Side-chain swaps in a minibinder against a DUF2795 protein

The target is a DUF2795 domain-containing protein from Actinomycetes.

Target sequence: MVLPSTLERFLAGMEYPASRDDLMREALHDGLARADRDLLGTLPDGTYTARWHVRHALTRAGSAFDRIPALA

Starting binder sequence: SEERARRKARANIAAAISLVEELIEQAEREGHPRALEVYKEQGEKLKRLYEESRDPGVADEVSEQADDLMDEVIDVQEEVEQ

Predicted complex (target, then binder):
Amino acid sequence: MVLPSTLERFLAGMEYPASRDDLMREALHDGLARADRDLLGTLPDGTYTARWHVRHALTRAGSAFDRIPALA
Amino acid sequence: SEERARRKARANIAAAISLVEELIEQAEREGHPRALEVYKEQGEKLKRLYEESRDPGVADEVSEQADDLMDEVIDVQEEVEQ
């Protein structure tokens, strides 16, 4: 999944390690658009060590979403 | 501090290695030989970076290099899952 550039810039500016809650809190504080915050909301709970780690988790969340409709 | 940077870098690279090892197992299971080759190559580079990260003076640089390697790993993973 290609991330929106606004989200990419946000993730690049975050201080790591960061929890999902840290990411959600900072996204709201920084005024990220609702669409970007909704994407971040798909992250599983956990601690993320870097931008690649968040990107991977968002990709897996999108993949799991696509598979859920097939299972139903 | 340099020691904090070292800890962060080593945690980042260790997590990267763990993911790459998982992806290797998956690529072997699912029969993705081109992806497997990339994952193995990047995994070896990450292990060298992990050893280099013992030096706190280069921790930020080494961690950034690991991030770049992982961008390629994730790009390949996304292609395989399409």
């Amino acid at each position: 999944m290609v991330l929106p550039s606004t989200l990419e810039r946000f993730l690049a500016g975050m201080e790591y390690p960061a929890s999902r809650d840290d990411l959600m809190r900072e996204a709201l504080h920084d005024g990220l658009a609702r669409a970007d915050r909704d994407l971040l909301g798909t992250l599983p709970d956990g601690t993320y060590t870097a931008r690649w780690h968040v990107r991977h988790a968002l990709t897996r969340a999108g993949s799991a979403f696509d598979r859920i409709p097939a299972l139903a | 501090s340099e020691e904090r940077a070292r800890r962060k870098a080593r945690a980042n690279i260790a997590a990267a290695i763990s993911l790459v090892e998982e992806l290797i197992e998956q690529a072997e299971r699912e029969g993705h030989p081109r992806a497997l080759e990339v994952y193995k190559e990047q995994g070896e580079k990450l292990k060298r970076l992990y050893e280099e990260s013992r030096d706190p003076g280069v921790a930020d640089e080494v961690s950034e290099q690991a991030d770049d390697l992982m961008d390629e790993v994730i790009d390949v993973q996304e292609e395989v899952e399409q």

All structures and binding outcomes described here are computed predictions, not measurements.

The first variant swaps A to Q at position 15, in the binder's first helix, and is predicted to bind more loosely than the starting design. A15 rests against the target's W52, whereas the glutamine touches the target's A50 and the binder sits in a different pose. Giving up the tryptophan contact may be the cost, though the shifted pose makes a single cause hard to isolate. The alanine stays.

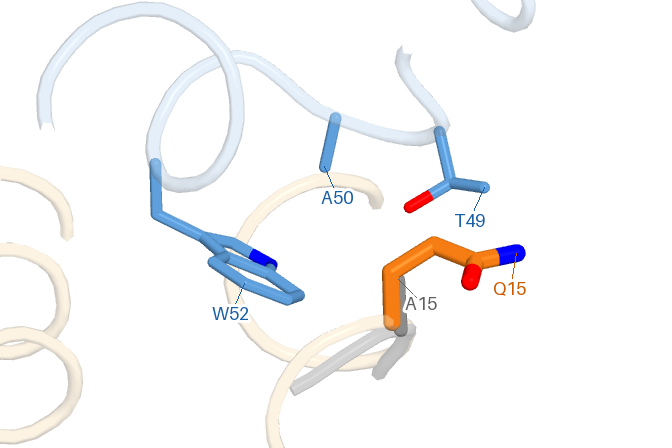
A to Q at position 15, with the old binder laid onto the new pose, showing the old side chain in gray, the new one in orange and target residues T49, A50 and W52 in blue. Only one of the repeated predictions is pictured each time, with dashes for its possible hydrogen bonds; the discussion ignores those that don't recur across predictions.

With D to N at position 67, in the binder's third helix, predicted binding is enhanced. The aspartate only grazes the target's A50 and W52, and the asparagine adds just a brush with R51. The more telling change is nearby, where the binder's E64 and D68 gain salt bridges to the target's R51. Removing one charge from this acidic cluster may let the arginine pair more favourably with the others. This becomes the best design so far.

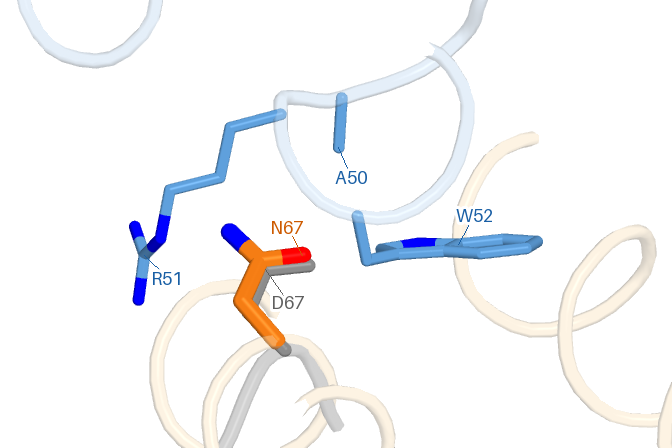
D to N at position 67, with target residues A50, R51 and W52.

Under the swap of I to L at position 74, also in the third helix, interaction with the target is predicted to be favoured. Isoleucine lies against the target's R55 and H56. Leucine keeps both contacts, reaches W52 as well, and makes a backbone hydrogen bond to R55. The two side chains are the same size, but leucine branches farther from the backbone, which probably suits both the helix and this surface. L74 is carried forward with N67.

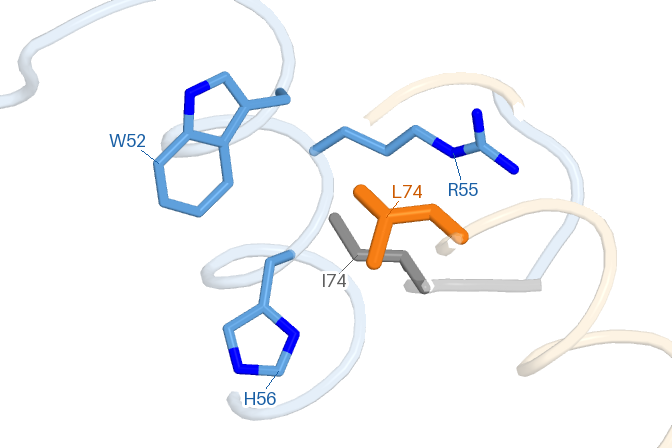
I to L at position 74, with target residues W52, R55 and H56.

If the swap is A to Y at position 16, in the first helix, affinity is expected to fall sharply. A16 sits against the target's W52, and with tyrosine there the binder cannot be placed reliably. A space that suits a methyl group probably has no room for an aromatic ring. The swap is dropped.

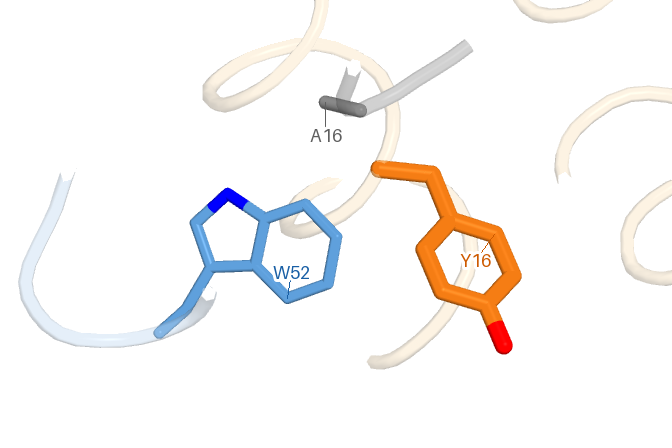
A to Y at position 16, with target residue W52.

The variant with A to K at position 15 is predicted to bind about as tightly as the best design so far. Lysine keeps alanine's contact with the target's W52 and also reaches H53, with no clear benefit. A long side chain can therefore fit here, which suggests that size alone was not glutamine's problem. A15 is retained.

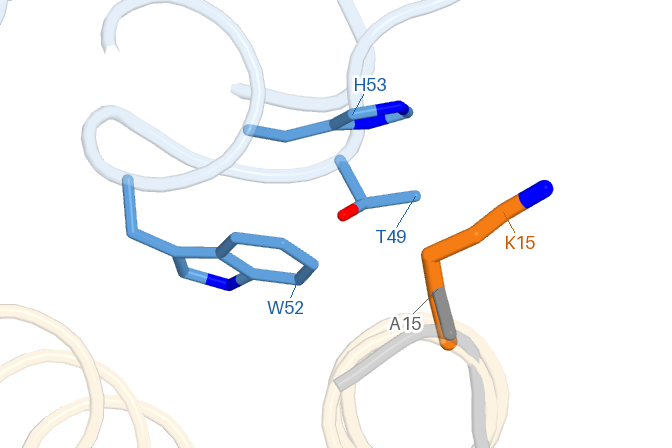
A to K at position 15, with target residues T49, W52 and H53.

With A to L at position 16, modelled binding is greatly diminished. Alanine's packing against the target's W52 gives way to a complex with no dependable arrangement. Leucine is nonpolar and comfortable in helices, so its bulk is the likely trouble. The design keeps A16.

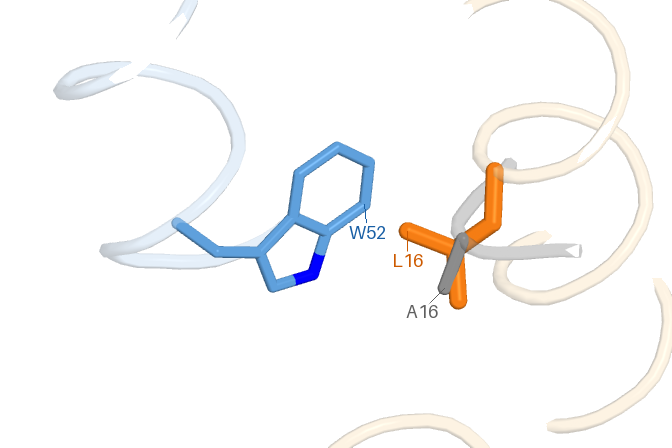
A to L at position 16, with target residue W52.

Under the swap of E to L at position 2, near the start of the first helix, the predicted interaction is essentially unaffected. Neither side chain makes lasting contact with the target, which is probably why trading a charge for a greasy group matters so little. The swap is not adopted.

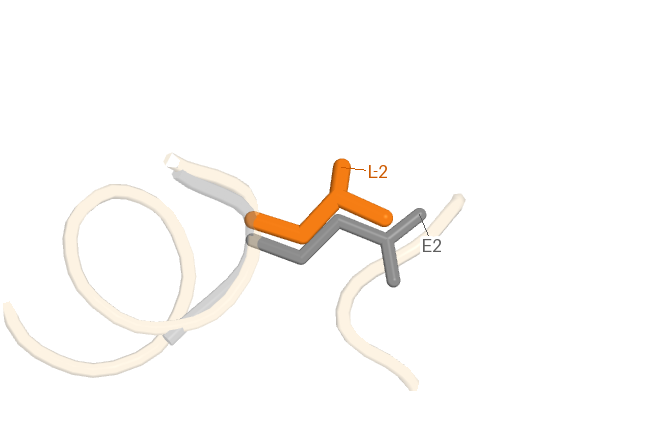
E to L at position 2, with no target residue close enough to be drawn.

In the case of D to I at position 75, in the third helix, computed affinity drops steeply. D75 forms a salt bridge with the target's R55, while isoleucine finds no steady partner. The binder's L74 also stops packing against R55, and its E78 loses a salt bridge to the same arginine. The aspartate seems to hold R55 where these neighbours can use it, and it stays.

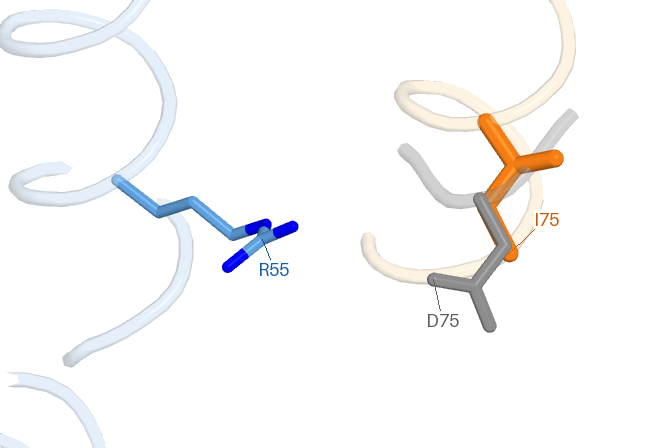
D to I at position 75, with target residue R55.

The variant with N to Y at position 12, in the first helix, is predicted to bind far more loosely than the best design so far. N12 hydrogen bonds to the target's T49 and W52 and nestles against T49. With tyrosine, no convincing binding position emerges. The large ring probably cannot reproduce the close polar fit of a small amide, and N12 is kept.

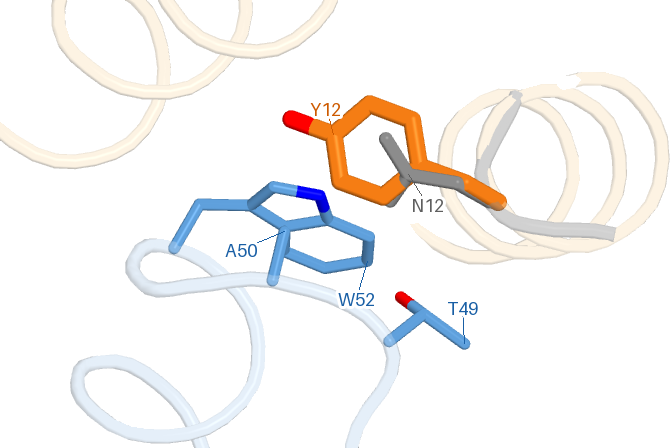
N to Y at position 12, with the variant laid onto the earlier design's pose and target residues T49, A50 and W52 drawn.

With N to D at position 67, which undoes the earlier swap while keeping L74, predicted binding is diminished. Where asparagine only skims the surface, aspartate now forms a salt bridge with the target's R51 and leans on W52, but the binder's E64 loses its bridge to R51. More direct contact at one position need not help the whole. An extra negative charge may again disturb the acidic cluster, and N67 remains.

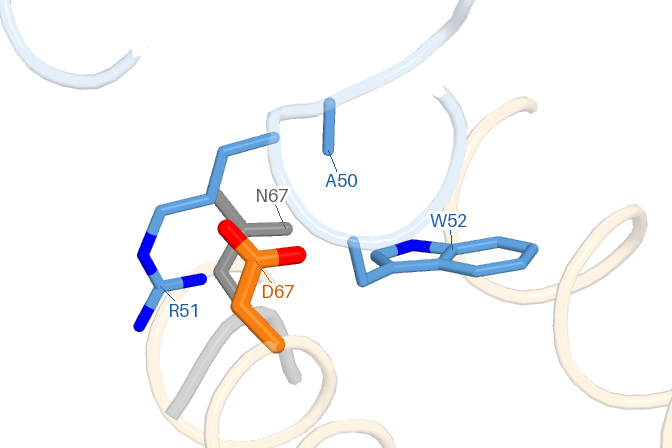
N to D at position 67, with target residues A50, R51 and W52.

Under the swap of E to Y at position 64, in the third helix, interaction is predicted to be strongly disfavoured. Glutamate's salt bridge to the target's R51 disappears, and tyrosine makes no stable contact in its place. Elsewhere, the binder's N67 gains packing against the target's W52, and its D71 gains a bridge to R55, but these do not compensate. The lost charge, the added bulk or both could be responsible. The variant is set aside.

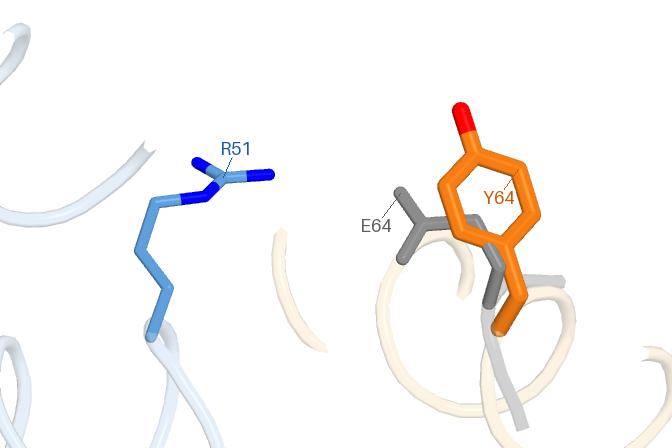
E to Y at position 64, with target residue R51.

If the swap is E to D at position 64, affinity is expected to stay about where it is. The shorter aspartate also loses the bridge to the target's R51, so that bridge alone cannot explain the tyrosine result. Keeping a negative charge nearby, or avoiding a large ring, may matter more than the particular pairing. The design keeps E64.

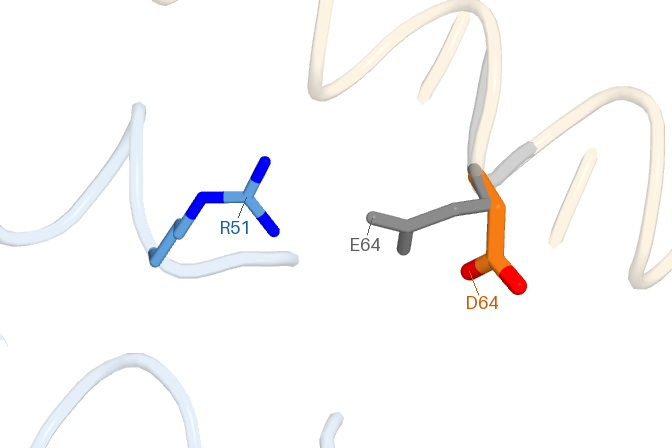
E to D at position 64, with target residue R51.

The variant with D to Q at position 71, in the third helix, is predicted to bind much more loosely than the best design so far. D71 forms a salt bridge with the target's R51, whereas glutamine only brushes R51, W52 and R55. The binder's D68 loses its bridge to R51 too. This suggests that D71 anchors the arginine in a way the longer, neutral amide cannot, and the aspartate is retained.

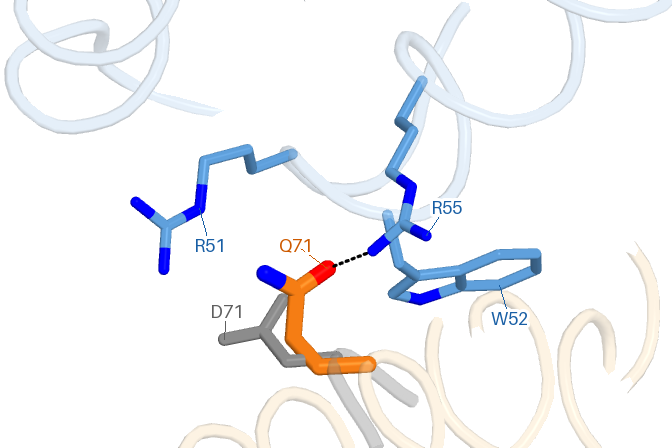
D to Q at position 71, with target residues R51, W52 and R55.

With A to M at position 16, computed binding is severely diminished. Alanine's fit against the target's W52 is again replaced by an uncertain placement. Even flexible methionine fares like leucine and tyrosine, strengthening the inference that space here is tight. A16 stays.

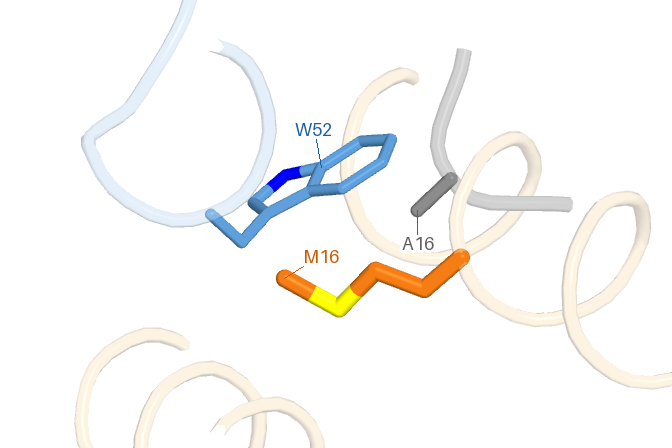
A to M at position 16, with target residue W52.

Under the swap of N to I at position 12, the modelled interaction is heavily disfavoured. Isoleucine touches the target's A50 but cannot supply asparagine's hydrogen bonds to T49 and W52. The binder's N67 picks up packing against the target's R51 and a hydrogen bond to the W52 backbone, and its D71 gains a bridge to R55, without making up the loss. Together with the tyrosine result, this points to a need for asparagine's particular hydrogen bonds. The swap is discarded.

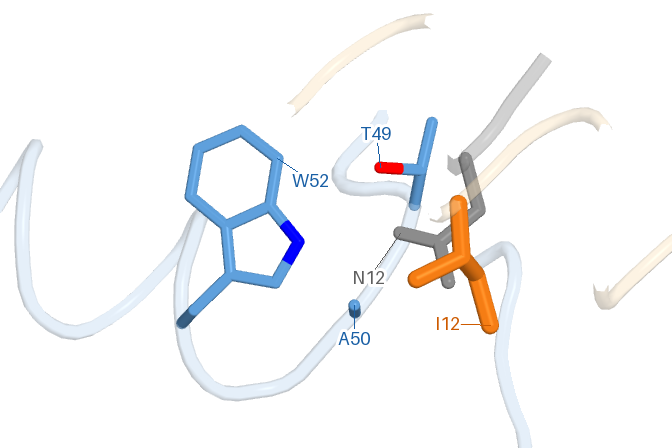
N to I at position 12, with target residues T49, A50 and W52.

In the case of L to Y at position 74, predicted affinity decreases greatly. Leucine fits against the target's W52, R55 and H56, while the tyrosine variant has no trustworthy pose. The site accepts isoleucine and prefers leucine, so a longer, rigid ring probably overfills it. L74 is kept.

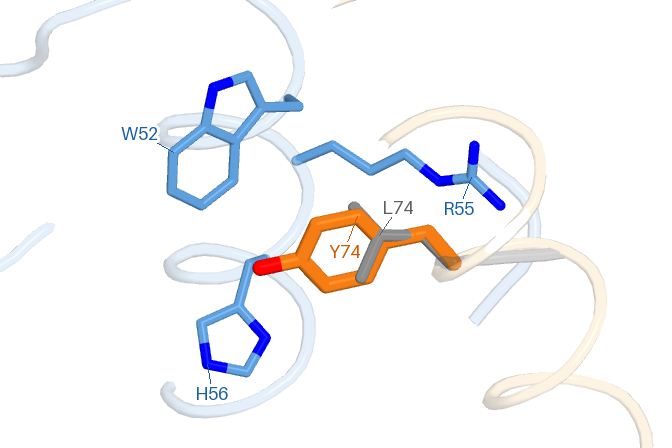
L to Y at position 74, with the variant laid onto the earlier design's pose and target residues W52, R55 and H56 drawn.

The best design overall carries D to N at position 67 and I to L at position 74, and it is predicted to bind far better than the starting design, with a confidently modelled interface.

Final binder sequence: SEERARRKARANIAAAISLVEELIEQAEREGHPRALEVYKEQGEKLKRLYEESRDPGVADEVSEQANDLMDEVLDVQEEVEQ

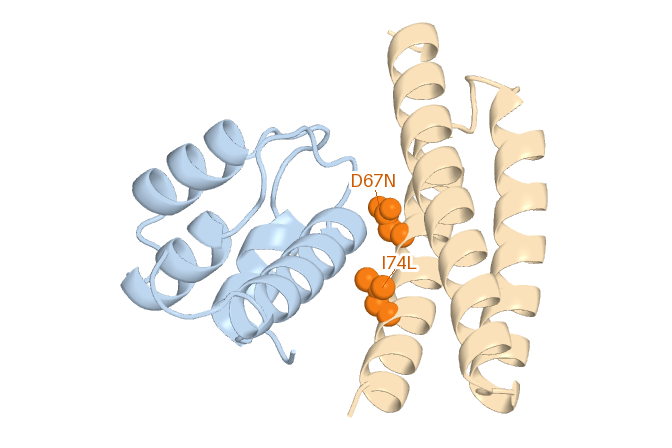
The whole final complex, with the target in pale blue, the binder in pale orange and the side chains that differ from the start as orange spheres.

The predictions favour a binder that fits closely around the target's W52, here using A15, A16, L19, M70 and L74. Position 16 appears to need a very small side chain, and position 74 does best with leucine. Position 15 accepts alanine or lysine, both of which keep the tryptophan contact, but fares worse with glutamine. Position 12 favours asparagine, with its hydrogen bonds to the target's T49 and W52. The binder's L19 and M70 are untested, as is its K8, which contacts the target's Y16 and P17.

The predictions also favour well-placed acids facing the target's arginines: binder D71 for R51, supported by D68 and an acid at position 64, and binder D75 for R55, supported by E78. More negative charge is not always better, since position 67 prefers neutral asparagine to aspartate. The changes to avoid are bulk at position 16, tyrosine at 64 or 74, hydrophobic or aromatic replacements at 12, and loss of the acid at 71 or 75.